# Reshaping an antibody Fv against a DUF721 protein

The target is a DUF721 domain-containing protein from an unclassified Flavobacterium.

Target, whose residues carry no prefix: MKRFNDDYSISDVMKEFIKTSNLEKGLNEVQVKELWGSLMGPTIANYTTQIDFHRNILYVALNSAVLKQELLLGKQKIIDLFNKELGKELVKDLIFR

Starting Fv, with heavy (H:) and light (L:) chains each numbered sequentially: VH: EVHLQQSGPELVKPGASVKMSCKTSGYTFDRYELHWMKQSHGKSLEWIGGINPLFNLITYNQKFKVRATLTVGRSSSTAYMDLRSLTSEDSAVYYCVRPGDTVTGSLMVWGAGTTVTVSS VL: DIVLTQSPGSLTVSLGQRATISCRASESLGGNGYRYLHWYQQKPGQSPKLLIYRISNLAFGIPARFNGSGSGTDFALTINPVEADDVATYFCQQFHLDSITFGGGTKLEIK

Folding the sequences together gives this model.
Amino acid sequence: MKRFNDDYSISDVMKEFIKTSNLEKGLNEVQVKELWGSLMGPTIANYTTQIDFHRNILYVALNSAVLKQELLLGKQKIIDLFNKELGKELVKDLIFR
Amino acid sequence: EVHLQQSGPELVKPGASVKMSCKTSGYTFDRYELHWMKQSHGKSLEWIGGINPLFNLITYNQKFKVRATLTVGRSSSTAYMDLRSLTSEDSAVYYCVRPGDTVTGSLMVWGAGTTVTVSS
Amino acid sequence: DIVLTQSPGSLTVSLGQRATISCRASESLGGNGYRYLHWYQQKPGQSPKLLIYRISNLAFGIPARFNGSGSGTDFALTINPVEADDVATYFCQQFHLDSITFGGGTKLEIK
């Protein structure tokens, strides 16, 4: 119904671009990093040391073993969140390194 | 409109506990972290802790970890902070805060604050 | 934790002049993609208000006379020209790992 600027971040334009782009080529590192930070929040983003998307698999490195274990328990929730935001079932798996 | 409605002022005695609330509206509760800040009169802000409601991931400033407890009521879109063993040093305004850009950690949406006064 | 050191603690300027507020971080910021410095304005009796995010970007509705700059460990907020509405305390803030820290604040006054 109503759009607020405080519901938008600098990544909101990127999310709309991703939704409307030809994703057959996948996501580049910038797009993946932005979407990860936007969906997971600043705490998880700050612990993230590397993130890549390759052949429909999201690869994430974290510098906290405890956080990695917690996120593994929610793996499918994360995949569903990404695909909902992308508007299609692009992410097939999520691997923590 | 994104809004953070904080509970009213508290006047308490030393040694008591206080539990304050932050009712959110205008956004999807579990898509953003919520953080709590303390500001003593005329001073800067201190971070107390934060919660990611989606994963129930809770982080604390070590200074407050022993005395503070953060919780959420997901069905009511409400965050809570319980602060225990209060002293006069805890007299302050306490803010709940939501980040705007979750990548950068900027703090865009602030509640009006809950004033806690600890007096004997 | 990253310590943010603001200077000066207070600043008095004339209307129409430039005010510059410094924030120095104990570690380098802004180089790793997620670690940024932000600025807030707080008037008496009010909550802080986001002014500048990601070092130099104006928050929604903030006039262009506010400018953020810097890199590494040294950052500045510049107000030019200073107007009467700018009387407030200004804070820098960072978010690194699961730690949020603020500078000590700079009180701006108009003479």
């Amino acid at each position: 119904m109503k759009r607020f600027n405080d519901d938008y971040s600098i990544s909101d334009v990127m999310k709309e671009f991703i939704k409307t782009s030809n994703l057959e080529k996948g996501l580049n590192e910038v797009q993946v990093k932005e979407l990860w930070g936007s969906l997971m929040g600043p705490t998880i983003a700050n612990y993230t040391t590397q993130i890549d998307f390759h052949r429909n698999i999201l690869y994430v490195a974290l510098n906290s073993a405890v956080l990695k274990q917690e996120l593994l328990l929610g793996k499918q929730k994360i995949i569903d969140l990404f695909n909902k935001e992308l508007g299609k079932e692009l992410v097939k798996d999520l691997i923590f390194r | 409109e994104v809004h953070l409605q904080q509970s009213g002022p508290e006047l308490v005695k030393p040694g008591a506990s206080v539990k304050m609330s932050c009712k959110t509206s205008g956004y999807t509760f579990d898509r953003y972290e919520l953080h709590w800040m303390k500001q003593s009169h005329g001073k800067s802000l201190e971070w107390i802790g934060g919660i990611n409601p989606l994963f129930n991931l809770i982080t604390y400033n070590q200074k407050f970890k022993v005395r503070a407890t953060l919780t959420v009521g997901r069905s009511s879109s409400t965050a809570y902070m319980d602060l225990r063993s209060l002293t006069s040093e805890d007299s302050a305004v306490y803010y709940c805060v939501r980040p705007g850009d979750t990548v950068t950690g900027s703090l865009m949406v602030w509640g009006a604050g809950t004033t806690v006064t600890v007096s004997s | 934790d990253i310590v943010l050191t603001q200077s000066p603690g207070s600043l008095t300027v004339s209307l129409g002049q430039r005010a510059t507020i410094s924030c120095r971080a104990s570690e380098s910021l802004g180089g790793n993609g997620y670690r940024y410095l932000h600025w807030y304005q707080q008037k008496p009796g009010q909550s802080p208000k986001l002014l500048i995010y990601r070092i130099s970007n104006l928050a929604f509705g903030i006039p262009a006379r506010f400018n953020g700059s810097g890199s590494g460990t040294d950052f500045a907020l510049t107000i030019n020209p200073v107007e009467a509405d700018d009387v407030a305390t200004y804070f820098c803030q960072q978010f690194h790992l699961d730690s949020i820290t603020f500078g000590g604040g700079t009180k701006l006054e108009i003479k």

Every structure and binding outcome here comes from prediction rather than measurement.

## 1. H:L57→I and L:F95→W

We begin with H:L57, in CDR-H2, which rests on I44 and L67, and L:F95, in CDR-L3, which lies against P42. The variant ranks better and becomes our template. Isoleucine keeps the same hydrophobic partners, while tryptophan also reaches N46. Its broader ring may help, though either substitution could be responsible.

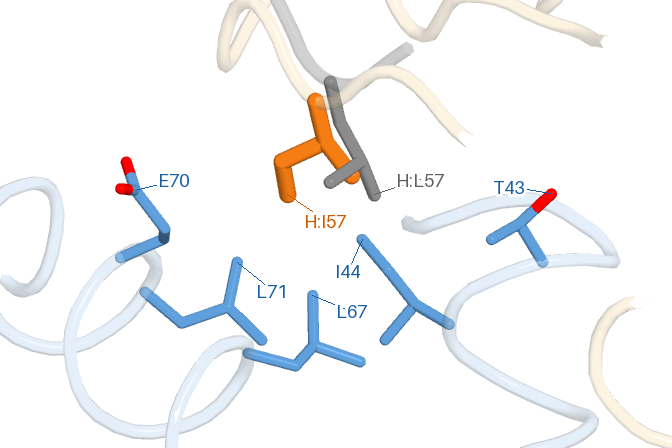
H:L57→I near I44 and L67, with the old side chain gray, the new one orange and target residues blue. Dashes in these pictures mark polar contacts in a single prediction; a bond that most other predictions lack is treated as absent in the text.

## 2. H:G105→E, H:L107→K and L:G33→L

In CDR-H3, H:G105 grazes P42 and H:L107 has no lasting contact; neither does L:G33 in CDR-L1. Predicted binding is improved, and we carry all three forward. The pose shifts, and only L:L33 engages the target, packing against K33 and T48 and hydrogen-bonding to K33 through its own backbone. That makes it the likeliest contributor.

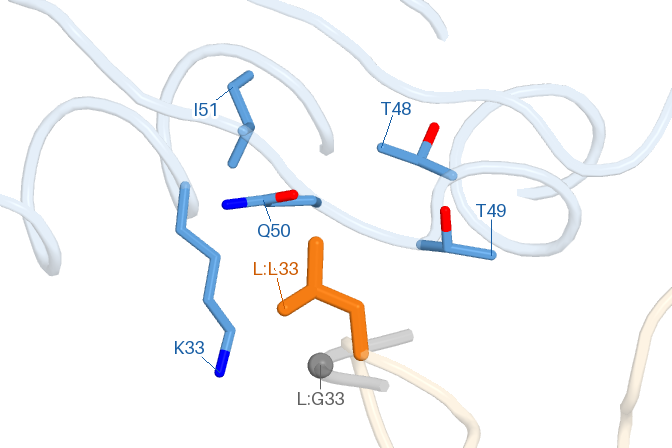
L:G33→L beside K33 and T48, with the old binder overlaid on the new pose.

## 3. H:E105→G, L:L33→G and L:W95→F

Now three reversions: H:E105 is free of the target, L:L33 holds K33 and T48, and L:W95 covers P42, T43 and N46. This variant ranks worse, so the template stays. Phenylalanine keeps tryptophan's partners, but L:G33 lets go and the pose moves, suggesting a cost to weakening CDR-L1.

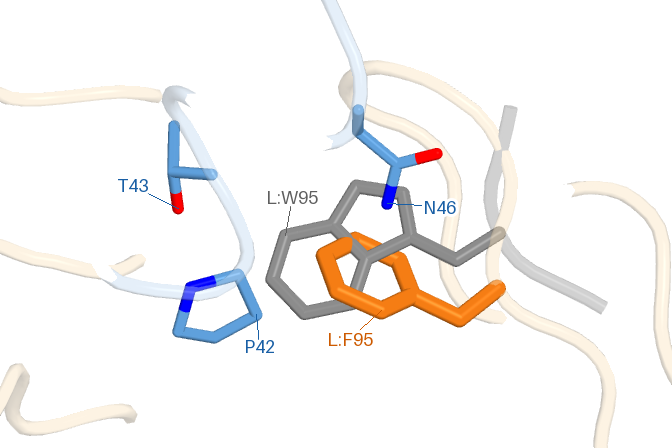
L:W95→F beside P42, T43 and N46.

## 4. H:E105→D and L:L97→S

H:E105 has no stable partner, while L:L97 leans on Y47 and N63. The pair is predicted to be tolerated, but is not adopted. Aspartate stays unengaged. Serine still meets Y47 and hydrogen-bonds to N63, perhaps making up for its smaller surface.

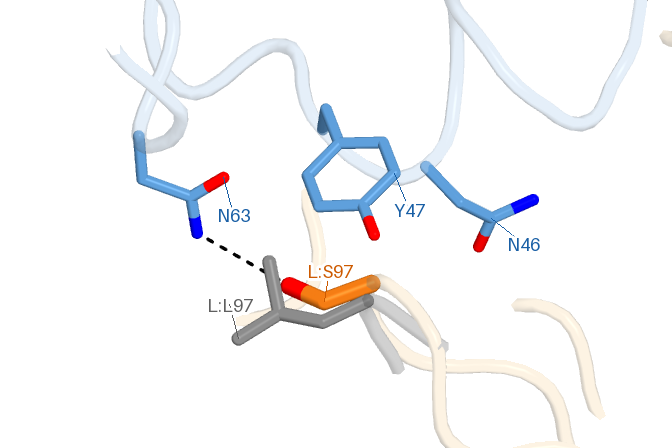
L:L97→S near Y47 and N63.

## 5. H:V103→G, L:Y34→V and L:Y36→H

H:V103 touches E34 and S38, and L:Y36 touches P42 and N46. L:Y34 lies across K33, W36, G37 and A45, hydrogen-bonding to the K33 and G37 backbone. Shrinking these residues is predicted to impair binding, and we keep the template. The pose shifts, and of the three only L:V34 still brushes the target, at A45. The smaller residues probably leave this helical surface uncovered.

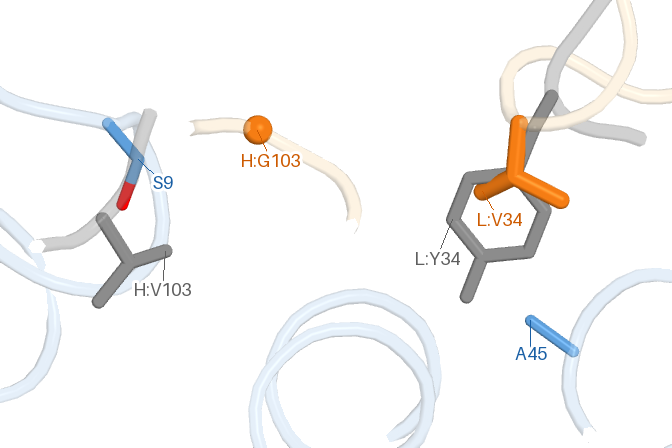
L:Y34→V and H:V103→G with S9 and A45, the old binder overlaid on the new pose.

## 6. H:L54→E, H:E105→R and L:L97→G

The backbone of H:L54 hydrogen-bonds to K77, H:E105 is unengaged, and L:L97 meets Y47 and N63. Predicted binding is unchanged, as is the template. Salt bridges form from H:E54 to K77 and from H:R105 to E16, and L:G97 makes a backbone hydrogen bond with N46. But the pose shifts, parting H:F55 from L71 and breaking CDR-L1 hydrogen bonds, so gains and losses may cancel.

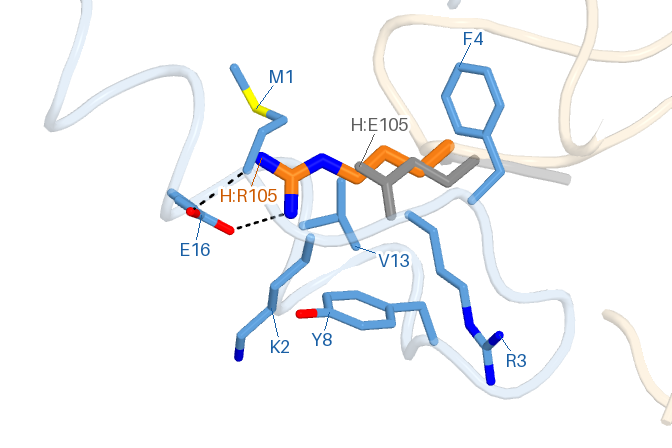
H:E105→R near V13 and E16.

## 7. H:G26→M, H:S106→W and L:N32→H

Of these, only L:N32 has a regular contact, a hydrogen bond to N46. The variant ranks about the same and is set aside. In a shifted pose, H:W106 finds F4, while H:M26 and L:H32 have no lasting partner. New packing may offset the missing bond, or neither may matter much.

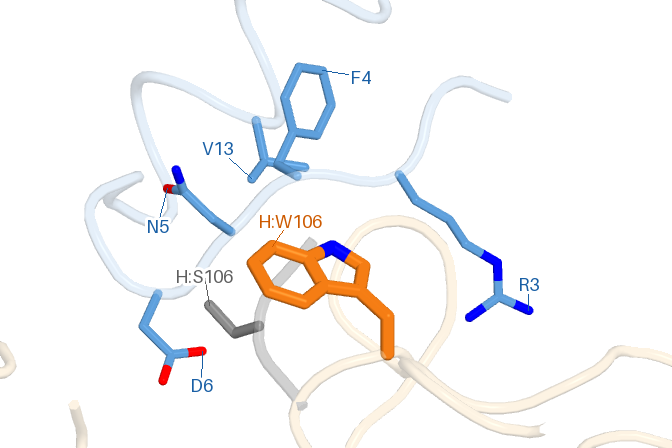
H:S106→W near F4, with the old binder overlaid on the new pose.

## 8. H:L54→E

Here H:L54, whose backbone bonds to K77, is changed alone. The substitution is expected to enhance affinity and joins the template. Glutamate keeps that bond, lies along the lysine and pairs with its positive charge. Charge complementarity is the likely explanation, and the accompanying substitutions in variant 6 probably masked the benefit.

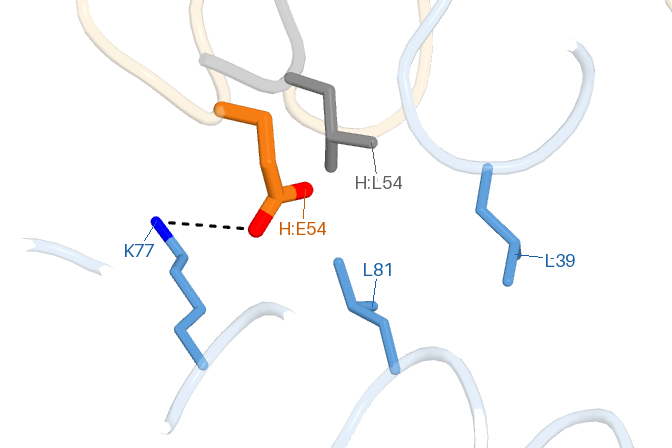
H:L54→E beside K77.

## 9. H:E33→L, H:F55→Y and L:N32→L

H:E33, in CDR-H1, sits against G41, P42 and T43, hydrogen-bonding to both the backbone and side chain of T43. H:F55 nestles among M40, I44, L71 and I78, and L:N32 bonds to N46. The variant ranks far worse and is dropped. No reliable complex emerges, so we can only infer why: leucine cannot make glutamate's hydrogen bonds, and tyrosine may push a hydroxyl into a hydrophobic pocket.

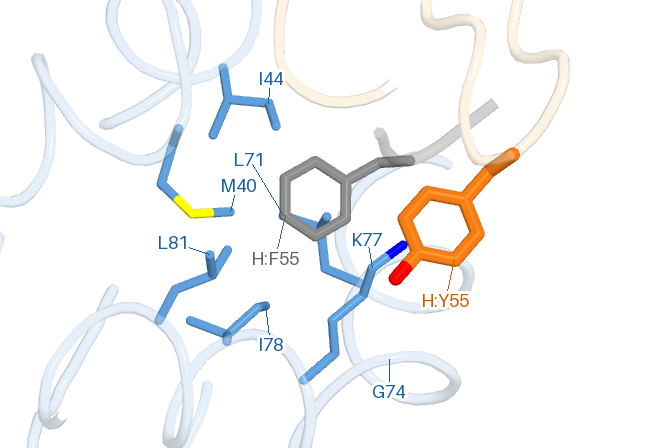
H:F55→Y among M40, I44, L71 and I78, with the variant overlaid on the earlier pose.

## 10. L:L33→N and L:W95→F

L:L33 holds K33 and T48, and L:W95 spans P42, T43 and N46. Predicted binding is reduced; the template stands. Asparagine retains K33 packing and bonds to the T49 backbone, but leaves T48. Phenylalanine keeps the same neighbours. The binder also shifts, losing the H:E54 salt bridge and L:Y34's hold on G37, so the cost may arise elsewhere in the interface.

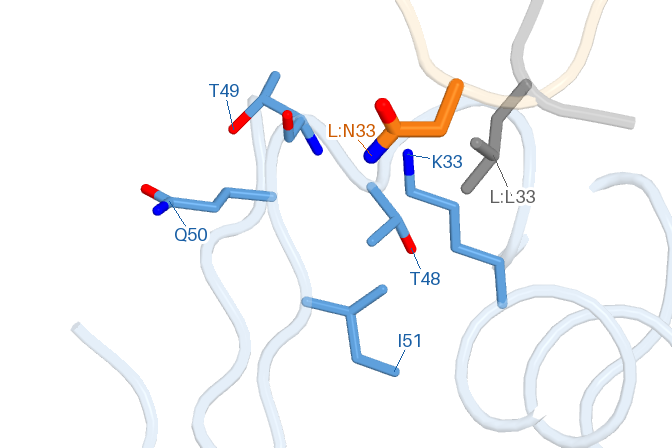
L:L33→N near K33, T48 and T49.

## 11. H:D101→E and L:W95→F

H:D101, in CDR-H3, packs against and hydrogen-bonds to S38, while L:W95 again covers P42, T43 and N46. The pair is predicted to be severely damaging and is discarded. Both replacements keep their partners, although the pose moves and L:Y36 leaves P42. The contacts do not explain so large a loss.

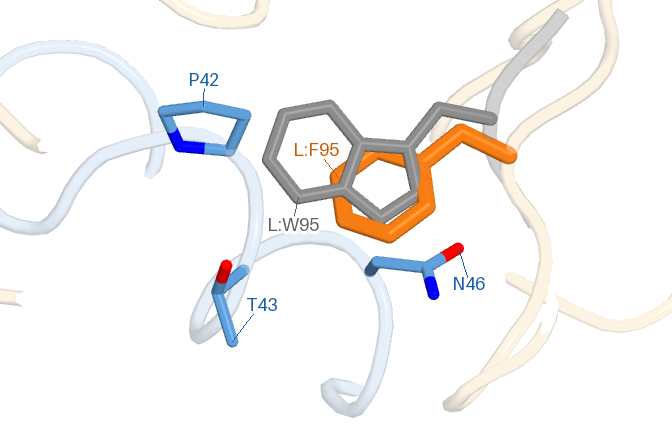
L:W95→F against P42, T43 and N46.

## 12. L:I100→M

L:I100 belongs to CDR-L3 but has no consistent target contact. Predicted binding is essentially unchanged, so we keep isoleucine. Methionine also stays clear, as we might expect for a conservative exchange away from the interface.

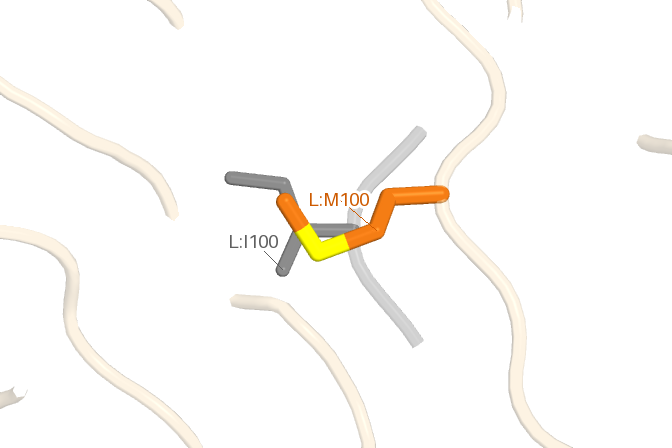
L:I100→M, with no target residue close enough to show.

## 13. H:E33→L, L:R54→N and L:L97→Y

H:E33 grips T43, and L:L97 touches Y47 and N63. L:R54, in CDR-L2, forms a salt bridge with E34 while lying near the like-charged K33. These substitutions are expected to reduce affinity sharply, and none is retained. Again the complex cannot be placed with confidence. H:E33→L is shared with variant 9, making it the main suspect, though it is never tested alone.

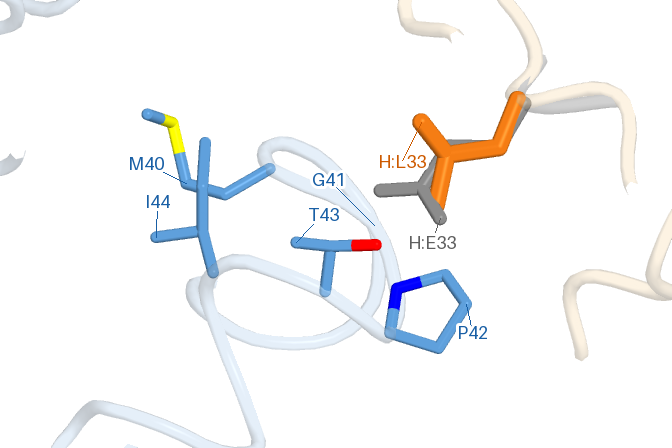
H:E33→L beside G41, P42 and T43, with the variant overlaid on the earlier pose.

## 14. H:T102→I and L:N32→G

H:T102 only skims E34, and L:N32 bonds to N46. The variant ranks level with the template, which stays. Neither new residue holds the target, while H:R31 gains hydrogen bonds to S38. Together with variant 7, this suggests that the L:N32 bond is dispensable.

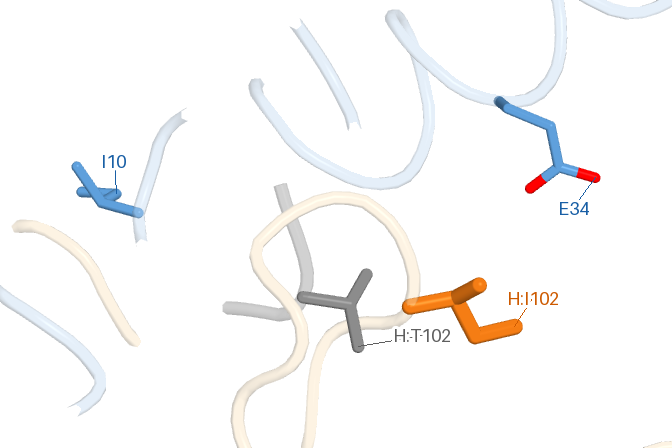
H:T102→I near I10 and E34.

## 15. H:R31→W and L:Y53→I

H:R31 hydrogen-bonds to the L39 backbone and touches L81; the framework residue L:Y53 has no regular contact. The variant ranks worse and is left behind. Tryptophan instead meets M1 and R3, possibly a poor trade for arginine's hold on the helix. L:I53 stays unengaged but could act indirectly.

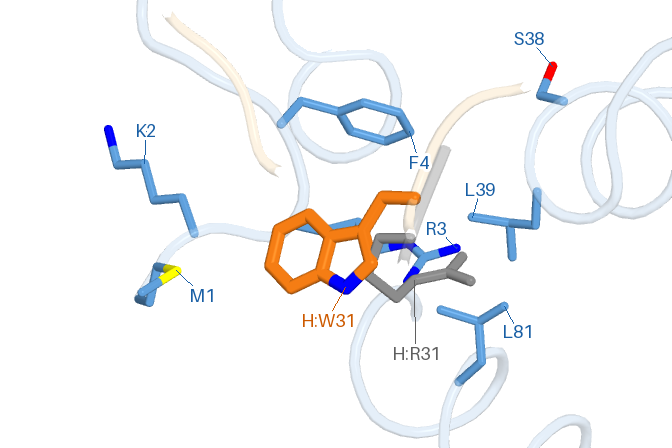
H:R31→W with M1, R3, L39 and L81.

## 16. L:W95→N and L:L97→S

L:W95 covers P42, T43 and N46, and L:L97 rests on Y47 and N63. The pair is predicted to impair binding and is not kept. Asparagine bonds to N46 but gives up the ring's packing, serine just grazes N46, and the shifted pose breaks the L:R54 salt bridge. Since variant 4 accommodates serine, losing tryptophan is the likelier cause.

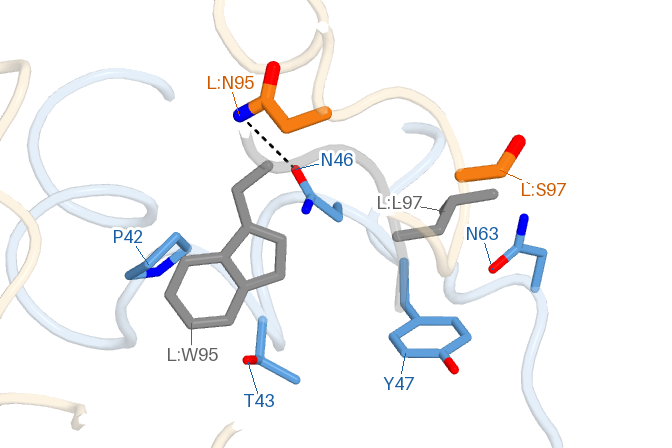
L:W95→N and L:L97→S near P42, T43, N46, Y47 and N63.

## What this target wants

The best design is variant 8, which ranks far better than the start and has a confidently predicted interface. It carries H:L54→E, H:L57→I, H:G105→E, H:L107→K, L:G33→L and L:F95→W.

Final sequence: VH: EVHLQQSGPELVKPGASVKMSCKTSGYTFDRYELHWMKQSHGKSLEWIGGINPEFNIITYNQKFKVRATLTVGRSSSTAYMDLRSLTSEDSAVYYCVRPGDTVTESKMVWGAGTTVTVSS VL: DIVLTQSPGSLTVSLGQRATISCRASESLGGNLYRYLHWYQQKPGQSPKLLIYRISNLAFGIPARFNGSGSGTDFALTINPVEADDVATYFCQQWHLDSITFGGGTKLEIK

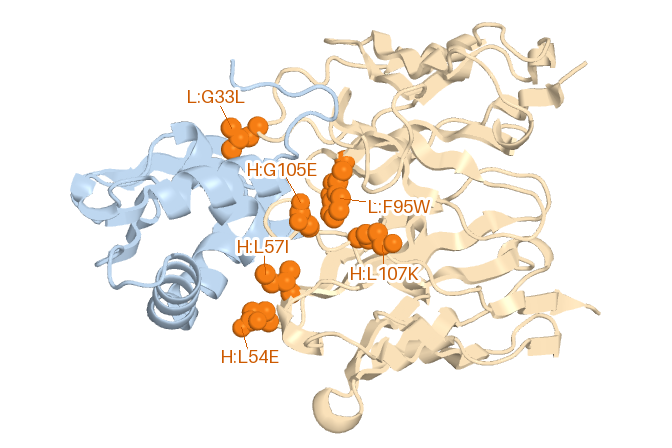
The final complex, with the target pale blue, the binder pale orange and side chains that differ from the start as orange spheres.

The predictions favor a binder that surrounds the G41–T43 stretch, with H:E33 hydrogen-bonding to T43 and the large ring of L:W95 over P42. Alongside, they favor hydrophobic H:F55 and H:I57 against I44 and its neighbours, and glutamate at H:54 facing K77, the only gain traced to a single substitution. On the K33–S38 helix, the preferred set is leucine at L:33, tyrosine at L:34, valine at H:103 and aspartate at H:101. L:Y36 near P42 and H:R31 near L39 also appear worth keeping.

There seems to be more freedom at L:32, L:100, H:102 and H:105, and for small residues at L:97. The predictions argue against replacing H:E33 with a hydrophobic residue, shrinking L:W95 or the CDR-L1 tyrosines, and lengthening H:D101, although each warning rests on substitutions made in combination.